# Mutating a minibinder against the CH domain of nuclear anchorage protein 1

The target was the calponin-homology (CH) domain of nuclear anchorage protein 1 from *Caenorhabditis elegans*.

Target sequence: KAQKNTFTRWINFHLEEHSSSGRIEDLFEDIRDGVLLCHLIEVLTGEALAVHKGRVSKRVHHIANLTTALTVLRRRGLELINNNAADIADGNPRIVLGLIWQIILHFQ

Starting minibinder: SEELERARAEAREILEALRNSGLSESDKAQASQAVELARKIVREEAAKGPPLDERRIQFAFDLLNLARFWINN

All structures here were modeled, and every effect on binding was predicted rather than measured.

## p.Phe69Ser

The first design replaced Phe69, a residue on the binder's helix 3 with no lasting target contact, with serine. The result was a predicted gain, and this design became the incumbent, the base for further mutations. Ser69 only grazed target Ala2, too little to explain the improvement.

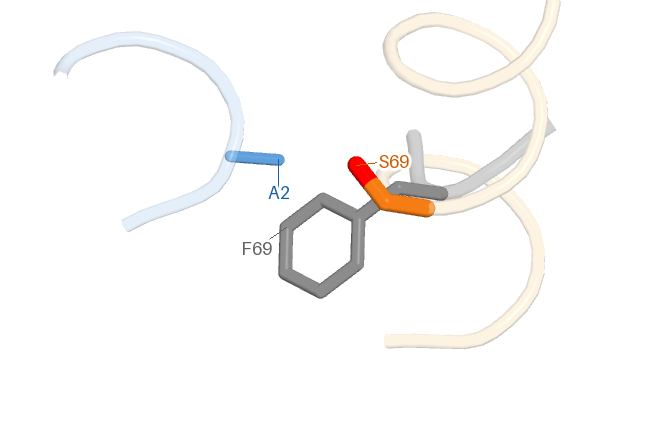
The p.Phe69Ser mutation near target Ala2, with the old side chain in gray, the new one in orange and the target in blue. Here and below, any dashes link polar atoms that lie close in one sampled model; the text counts only contacts that most of the models share.

## p.Ala34Arg/p.Phe59Met

Binder Ala34, on helix 2, brushed target Trp101, while Phe59, on helix 3, nestled among target Thr6, Trp10, Ile104 and Gln108. Changing both brought a large predicted loss, and the incumbent stayed. The binder could no longer be placed reliably. Flexible methionine may have been a poor substitute for a flat ring, or the bulky, charged arginine may not have fitted.

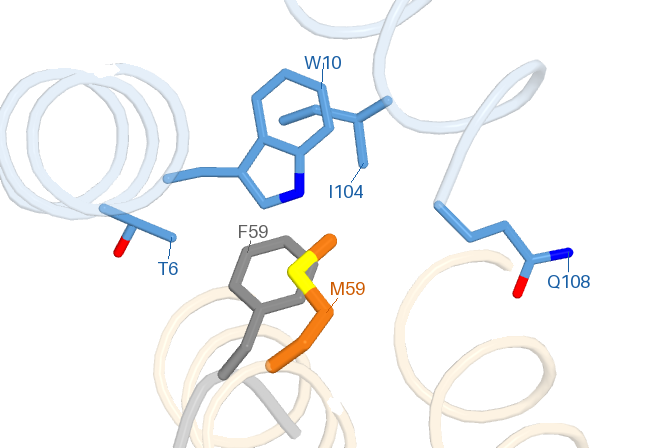
The p.Phe59Met mutation with target Thr6, Trp10, Ile104 and Gln108.

## p.Ala34Met

Next, binder Ala34 alone was changed, putting methionine where alanine had just reached target Trp101. Predicted binding was essentially unchanged, so alanine remained. Met34 did rest against the tryptophan, but the fuller contact brought no evident benefit.

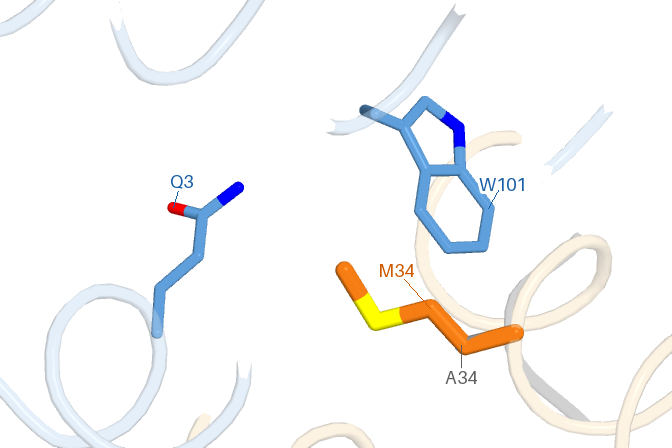
The p.Ala34Met mutation with target Gln3 and Trp101.

## p.Arg55Phe/p.Leu63Val

On the binder's helix 3, Arg55 lay against target Phe13 and formed a salt bridge with target Glu16, while Leu63 leaned on target Trp101. The double mutant was predicted to bind more tightly and became the incumbent.

Phe55 gave up the salt bridge but met both Trp10 and Phe13 of the target. The shorter Val63 hardly reached target Trp101; binder Ala34 settled against that ring, and binder Gln33 lost its packing there but kept a hydrogen bond. Binder Leu66 also picked up target Thr6. An aromatic ring plausibly suited the two aromatic partners better than arginine had, though neither mutation was tested alone.

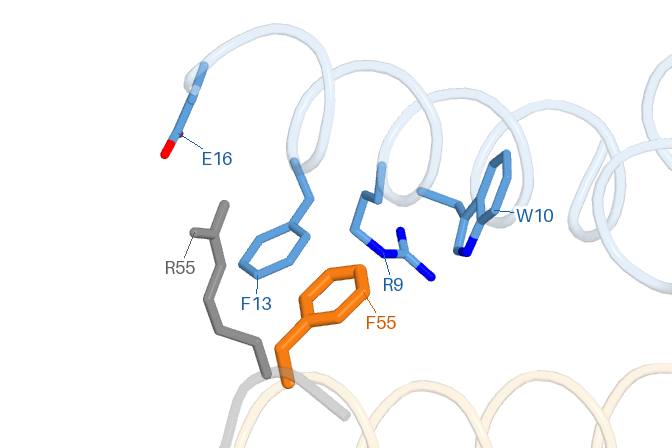
The p.Arg55Phe mutation with target Arg9, Trp10, Phe13 and Glu16.

## p.Glu3Arg

This design reversed the charge of binder Glu3, on helix 1 and clear of the target. It was neither a better nor a poorer predicted binder and was set aside. Arg3 found no target partner either, which probably explained the indifference.

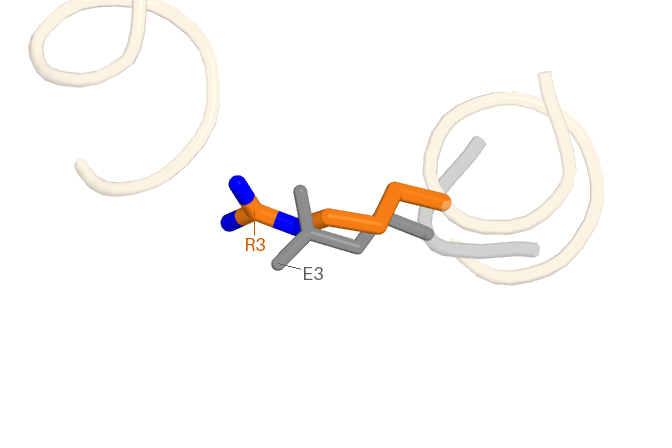
The p.Glu3Arg mutation, with no target residue close enough to draw.

## p.Asn72Asp

Binder Asn72, near the end of helix 3 and outside the interface, became aspartate. Predicted binding held level, and the incumbent stood. The similarly shaped Asp72 added a negative charge but still had no consistent contact with the target.

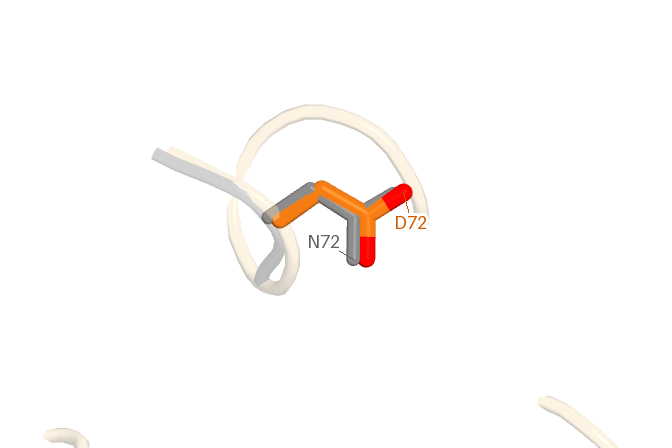
The p.Asn72Asp mutation, with no target residue in drawing range.

## p.Ser32Arg

On helix 2, binder Ser32 made no regular target contact and was exchanged for arginine. No clear predicted gain or loss followed, so serine stayed. Even this long side chain failed to engage the target, perhaps because it pointed away: neighbors in a helix face different directions.

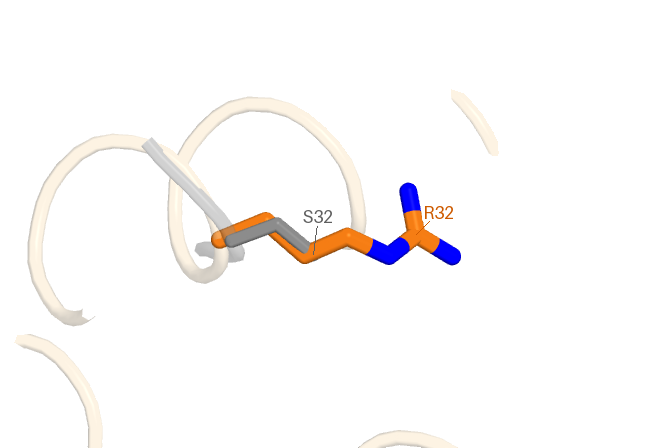
The p.Ser32Arg mutation, with no target residue near enough to show.

## p.Leu37Tyr/p.Arg56Tyr

Tyrosines replaced binder Leu37, which lay across target Trp101, Leu105 and Gln108, and binder Arg56, which hydrogen-bonded to that same Gln108. The design was a poorer predicted binder and was dropped.

Tyr37 traded target Trp101 for Ile104. Tyr56 lost the hydrogen bond and rested on target Phe13, while binder Phe59 slipped off target Gln108. The two rings may have disturbed the fit around that glutamine.

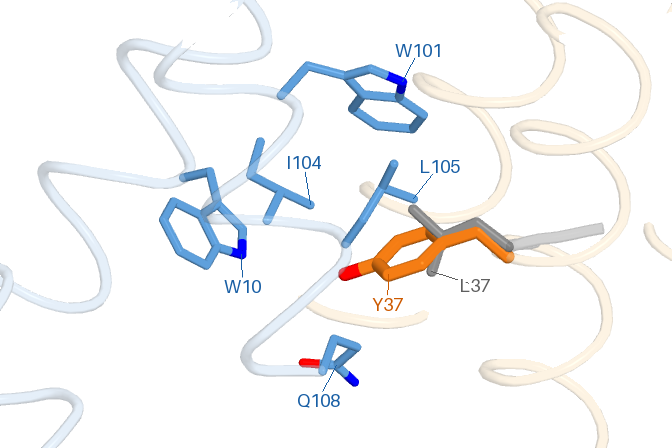
The p.Leu37Tyr mutation with target Trp10, Trp101, Ile104, Leu105 and Gln108.

## p.Phe55Glu/p.Arg56Phe/p.Asp62Asn

Three residues on the binder's helix 3 changed together. Phe55 had covered target Trp10 and Phe13, Arg56 had hydrogen-bonded to target Gln108, and Asp62 had touched target Thr6 while forming a salt bridge with target Arg9. This design was predicted to bind far more weakly and was discarded.

No dependable bound arrangement emerged. Putting a charge beside aromatic rings, removing a hydrogen-bond donor and neutralizing a salt-bridge partner could each have contributed.

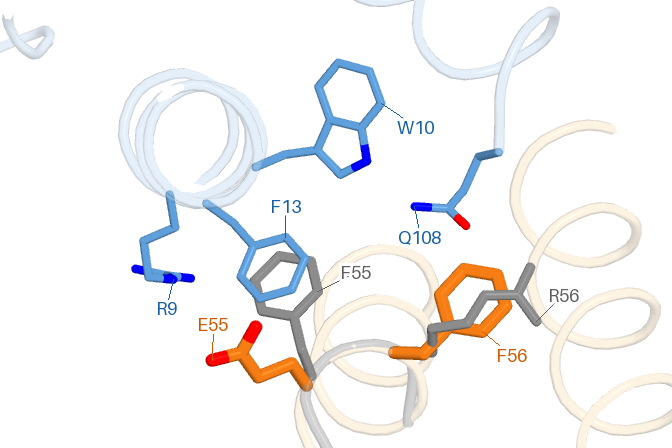
The p.Phe55Glu/p.Arg56Phe mutations laid onto the earlier design's pose, with target Arg9, Trp10, Phe13 and Gln108.

## p.Leu37Lys/p.Ile41Thr/p.Phe59Gln

Here three hydrophobic binder residues became polar or charged. Leu37 had contacted target Trp101, Leu105 and Gln108, Ile41 had skimmed target Gln108, and Phe59 had occupied its site by target Trp10 and Ile104. A large predicted loss left the incumbent in place. The modeled complex was too uncertain to read, but removing so much nonpolar surface was a likely cause.

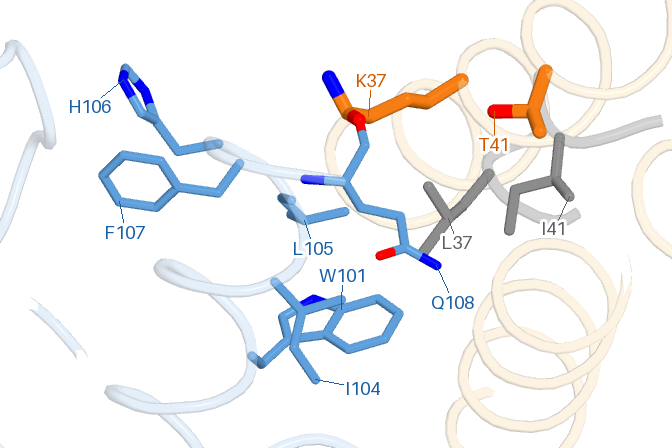
The p.Leu37Lys/p.Ile41Thr mutations with target Trp101 and Ile104 through Gln108.

## p.Phe59Lys

This time only binder Phe59 changed, with lysine replacing the ring that touched target Thr6, Trp10, Ile104 and Gln108. The design was a far poorer predicted binder and was not kept. One substitution was enough to leave the binder without a convincing placement, suggesting that this largely nonpolar site could not accommodate a charge in place of the ring.

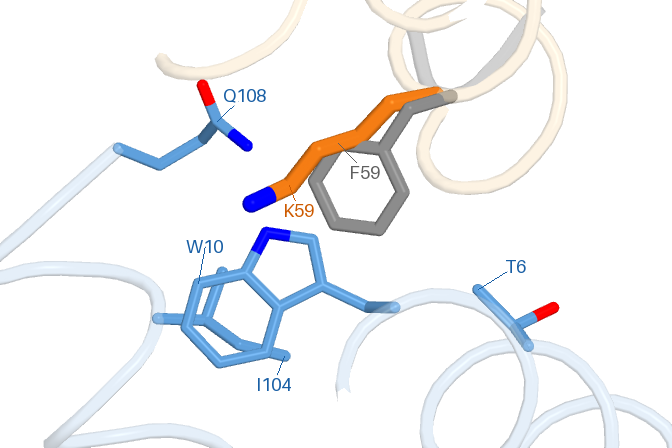
The p.Phe59Lys mutation laid onto the earlier design's pose, with target Thr6, Trp10, Ile104 and Gln108.

## p.Phe55Lys/p.Phe59Leu

Two binder rings were replaced: Phe55, against target Trp10 and Phe13, and Phe59, spanning target Thr6, Trp10, Ile104 and Gln108. The outcome was a predicted loss, so both phenylalanines stayed.

Lys55 lost target Trp10 but still lay along target Phe13, hydrogen-bonded to its backbone and formed a salt bridge with target Glu17. Leu59 kept every partner except target Thr6. Binder Gln58 gained contact with target Arg9 and Phe13, and binder Val63 with target Trp101. These additions apparently could not make up for the lost aromatic packing.

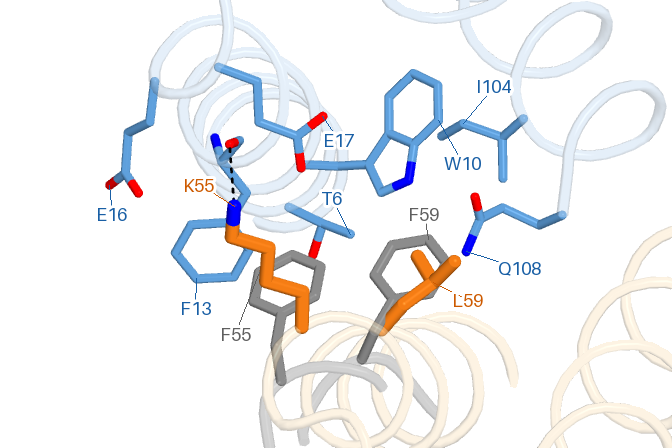
The p.Phe55Lys/p.Phe59Leu mutations with target residues including Thr6, Trp10, Phe13 and Glu17.

## p.Gln33Leu/p.Phe55Tyr

Binder Gln33, which hydrogen-bonded to target Trp101 and touched target Leu105, became leucine. Binder Phe55, beside target Trp10 and Phe13, became tyrosine. Predicted to bind more weakly, this design did not displace the incumbent.

Leu33 could not form the hydrogen bond and only brushed the two former partners, while Tyr55 retained just target Phe13. Either change could have been responsible.

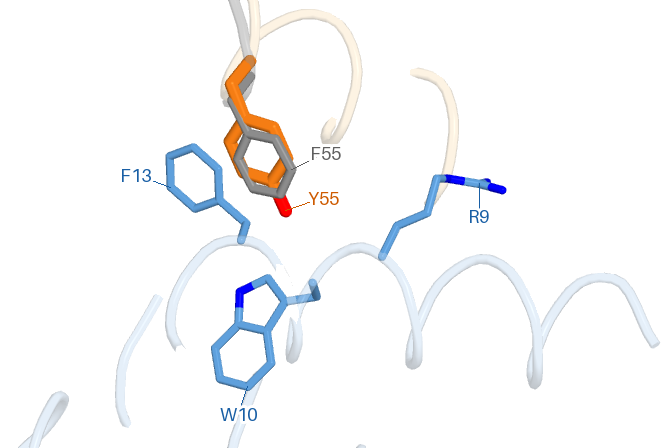
The p.Phe55Tyr mutation with target Arg9, Trp10 and Phe13.

## p.Ala34Leu/p.Ile41Glu

On the binder's helix 2, Ala34 sat against target Trp101 and Ile41 lightly touched target Gln108. Replacing them with leucine and glutamate caused a large predicted loss, and neither was retained.

There was no trustworthy complex to inspect. Methionine had been tolerated at position 34 in an earlier incumbent, so size alone seemed an incomplete explanation. Leucine's branching or the new charge at position 41 may have disrupted packing.

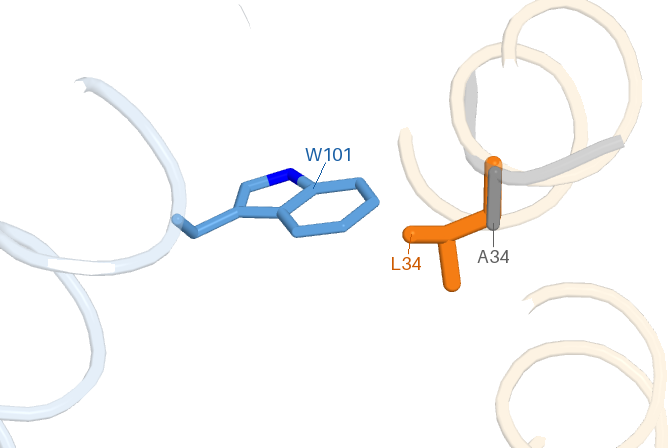
The p.Ala34Leu mutation laid onto the earlier design's pose, with target Trp101.

## p.Glu2Pro/p.Ile14Leu/p.Lys28Phe

Binder Glu2 and Ile14 on helix 1, and Lys28 on helix 2, all lacked persistent target contacts. Mutating them together produced a better predicted binder, which became the incumbent.

The new residues also stayed off the target, although binder Gln33 regained its packing against target Trp101. A subtle change in the binder's own fold was possible, but the contacts did not establish a cause.

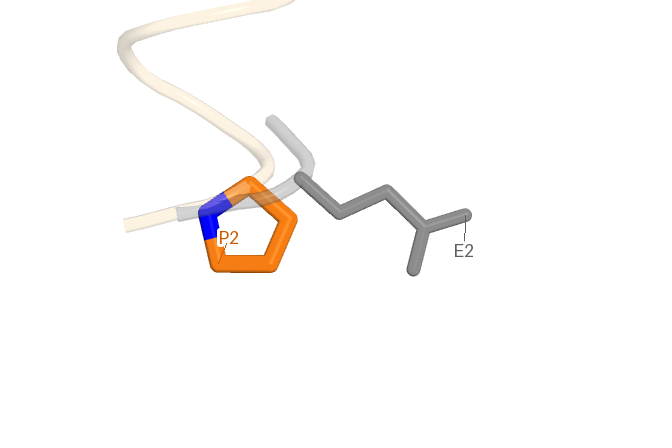
The p.Glu2Pro mutation, with no target residue close enough to draw.

## p.Ala29Lys/p.Arg56Glu

Binder Ala29, on helix 2 with no regular target partner, became lysine, and binder Arg56, hydrogen-bonded to target Gln108, became glutamate. The pair gave a predicted gain and was carried forward.

Lys29 remained outside the interface. Glu56 still bonded to target Gln108, whose amide can both donate and accept hydrogen bonds. Binder Asp62 renewed its contact with target Thr6, and binder Trp70 gained packing against target Trp101 as binder Gln33 lost it. A small shift in seating may have helped, but neither mutation could be credited alone.

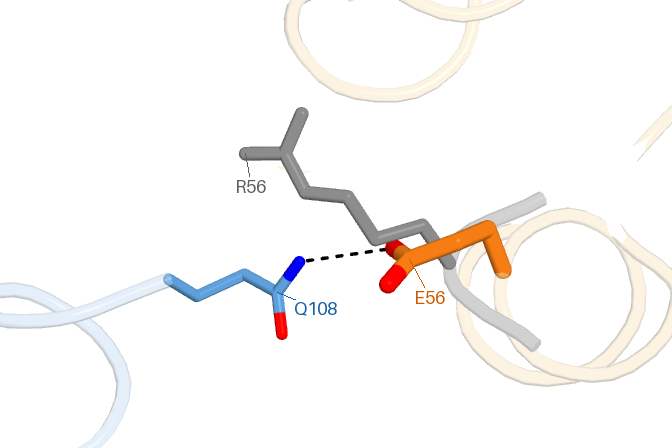
The p.Arg56Glu mutation with target Gln108.

## p.Lys40Thr/p.Phe55Trp

Threonine replaced binder Lys40, which hydrogen-bonded to the backbone of target Gln108, and tryptophan replaced binder Phe55 against target Trp10 and Phe13. The design was predicted to bind more weakly, and the incumbent held.

Trp55 kept both aromatic partners, but Thr40 no longer reached the target and binder Asp62 lost target Thr6. The missing hydrogen bond was a plausible cause, though the larger ring may also have nudged helix 3.

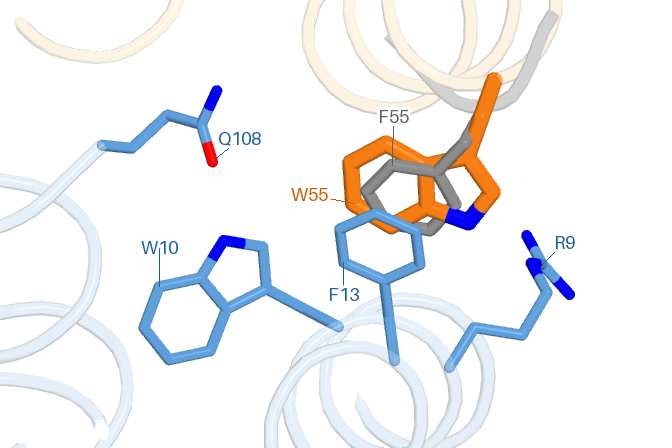
The p.Phe55Trp mutation with target Arg9, Trp10, Phe13 and Gln108.

## The resulting design and what the target wants

The best design was the one that added p.Ala29Lys/p.Arg56Glu to the earlier p.Phe69Ser, p.Arg55Phe/p.Leu63Val and p.Glu2Pro/p.Ile14Leu/p.Lys28Phe. It was a far better predicted binder than the start, with a confidently modeled interface.

Final sequence: SPELERARAEARELLEALRNSGLSESDFKQASQAVELARKIVREEAAKGPPLDEFEIQFAFDVLNLARSWINN

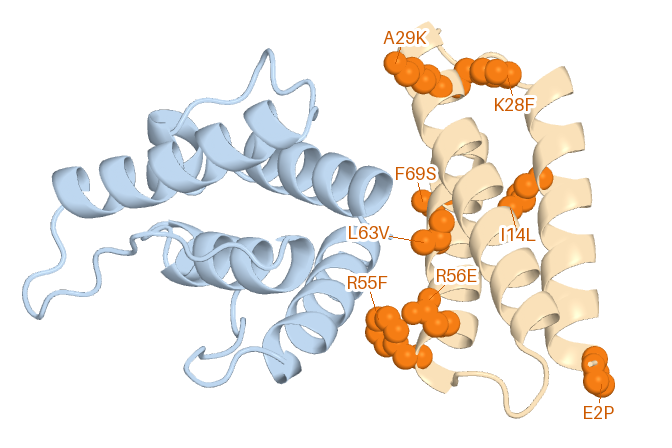
The final complex, with the target in pale blue, the binder in pale orange and side chains that differ from the start as orange spheres.

The predictions favored two phenylalanines on the binder's helix 3: Phe59 among target Thr6, Trp10, Ile104 and Gln108, and Phe55 against target Trp10 and Phe13. The evidence was firmer for position 59, since position 55 never changed alone. Binder Gln30, Ala34, Leu37 and Trp70 gathered around target Trp101 in a mostly nonpolar cluster, while binder Gln33 met target Leu105 and binder Leu66 covered target Ala2, Gln3 and Thr6.

The favored polar contacts were a salt bridge from binder Asp62 to target Arg9 and hydrogen bonds from binder Lys40 and Glu56 to target Gln108. Single charge changes outside the interface made little difference. The predictions argued most directly against lysine at binder position 59 and, through combined mutations, against giving up either phenylalanine, making positions 37 and 41 polar, or removing the hydrogen bonds to target Gln108.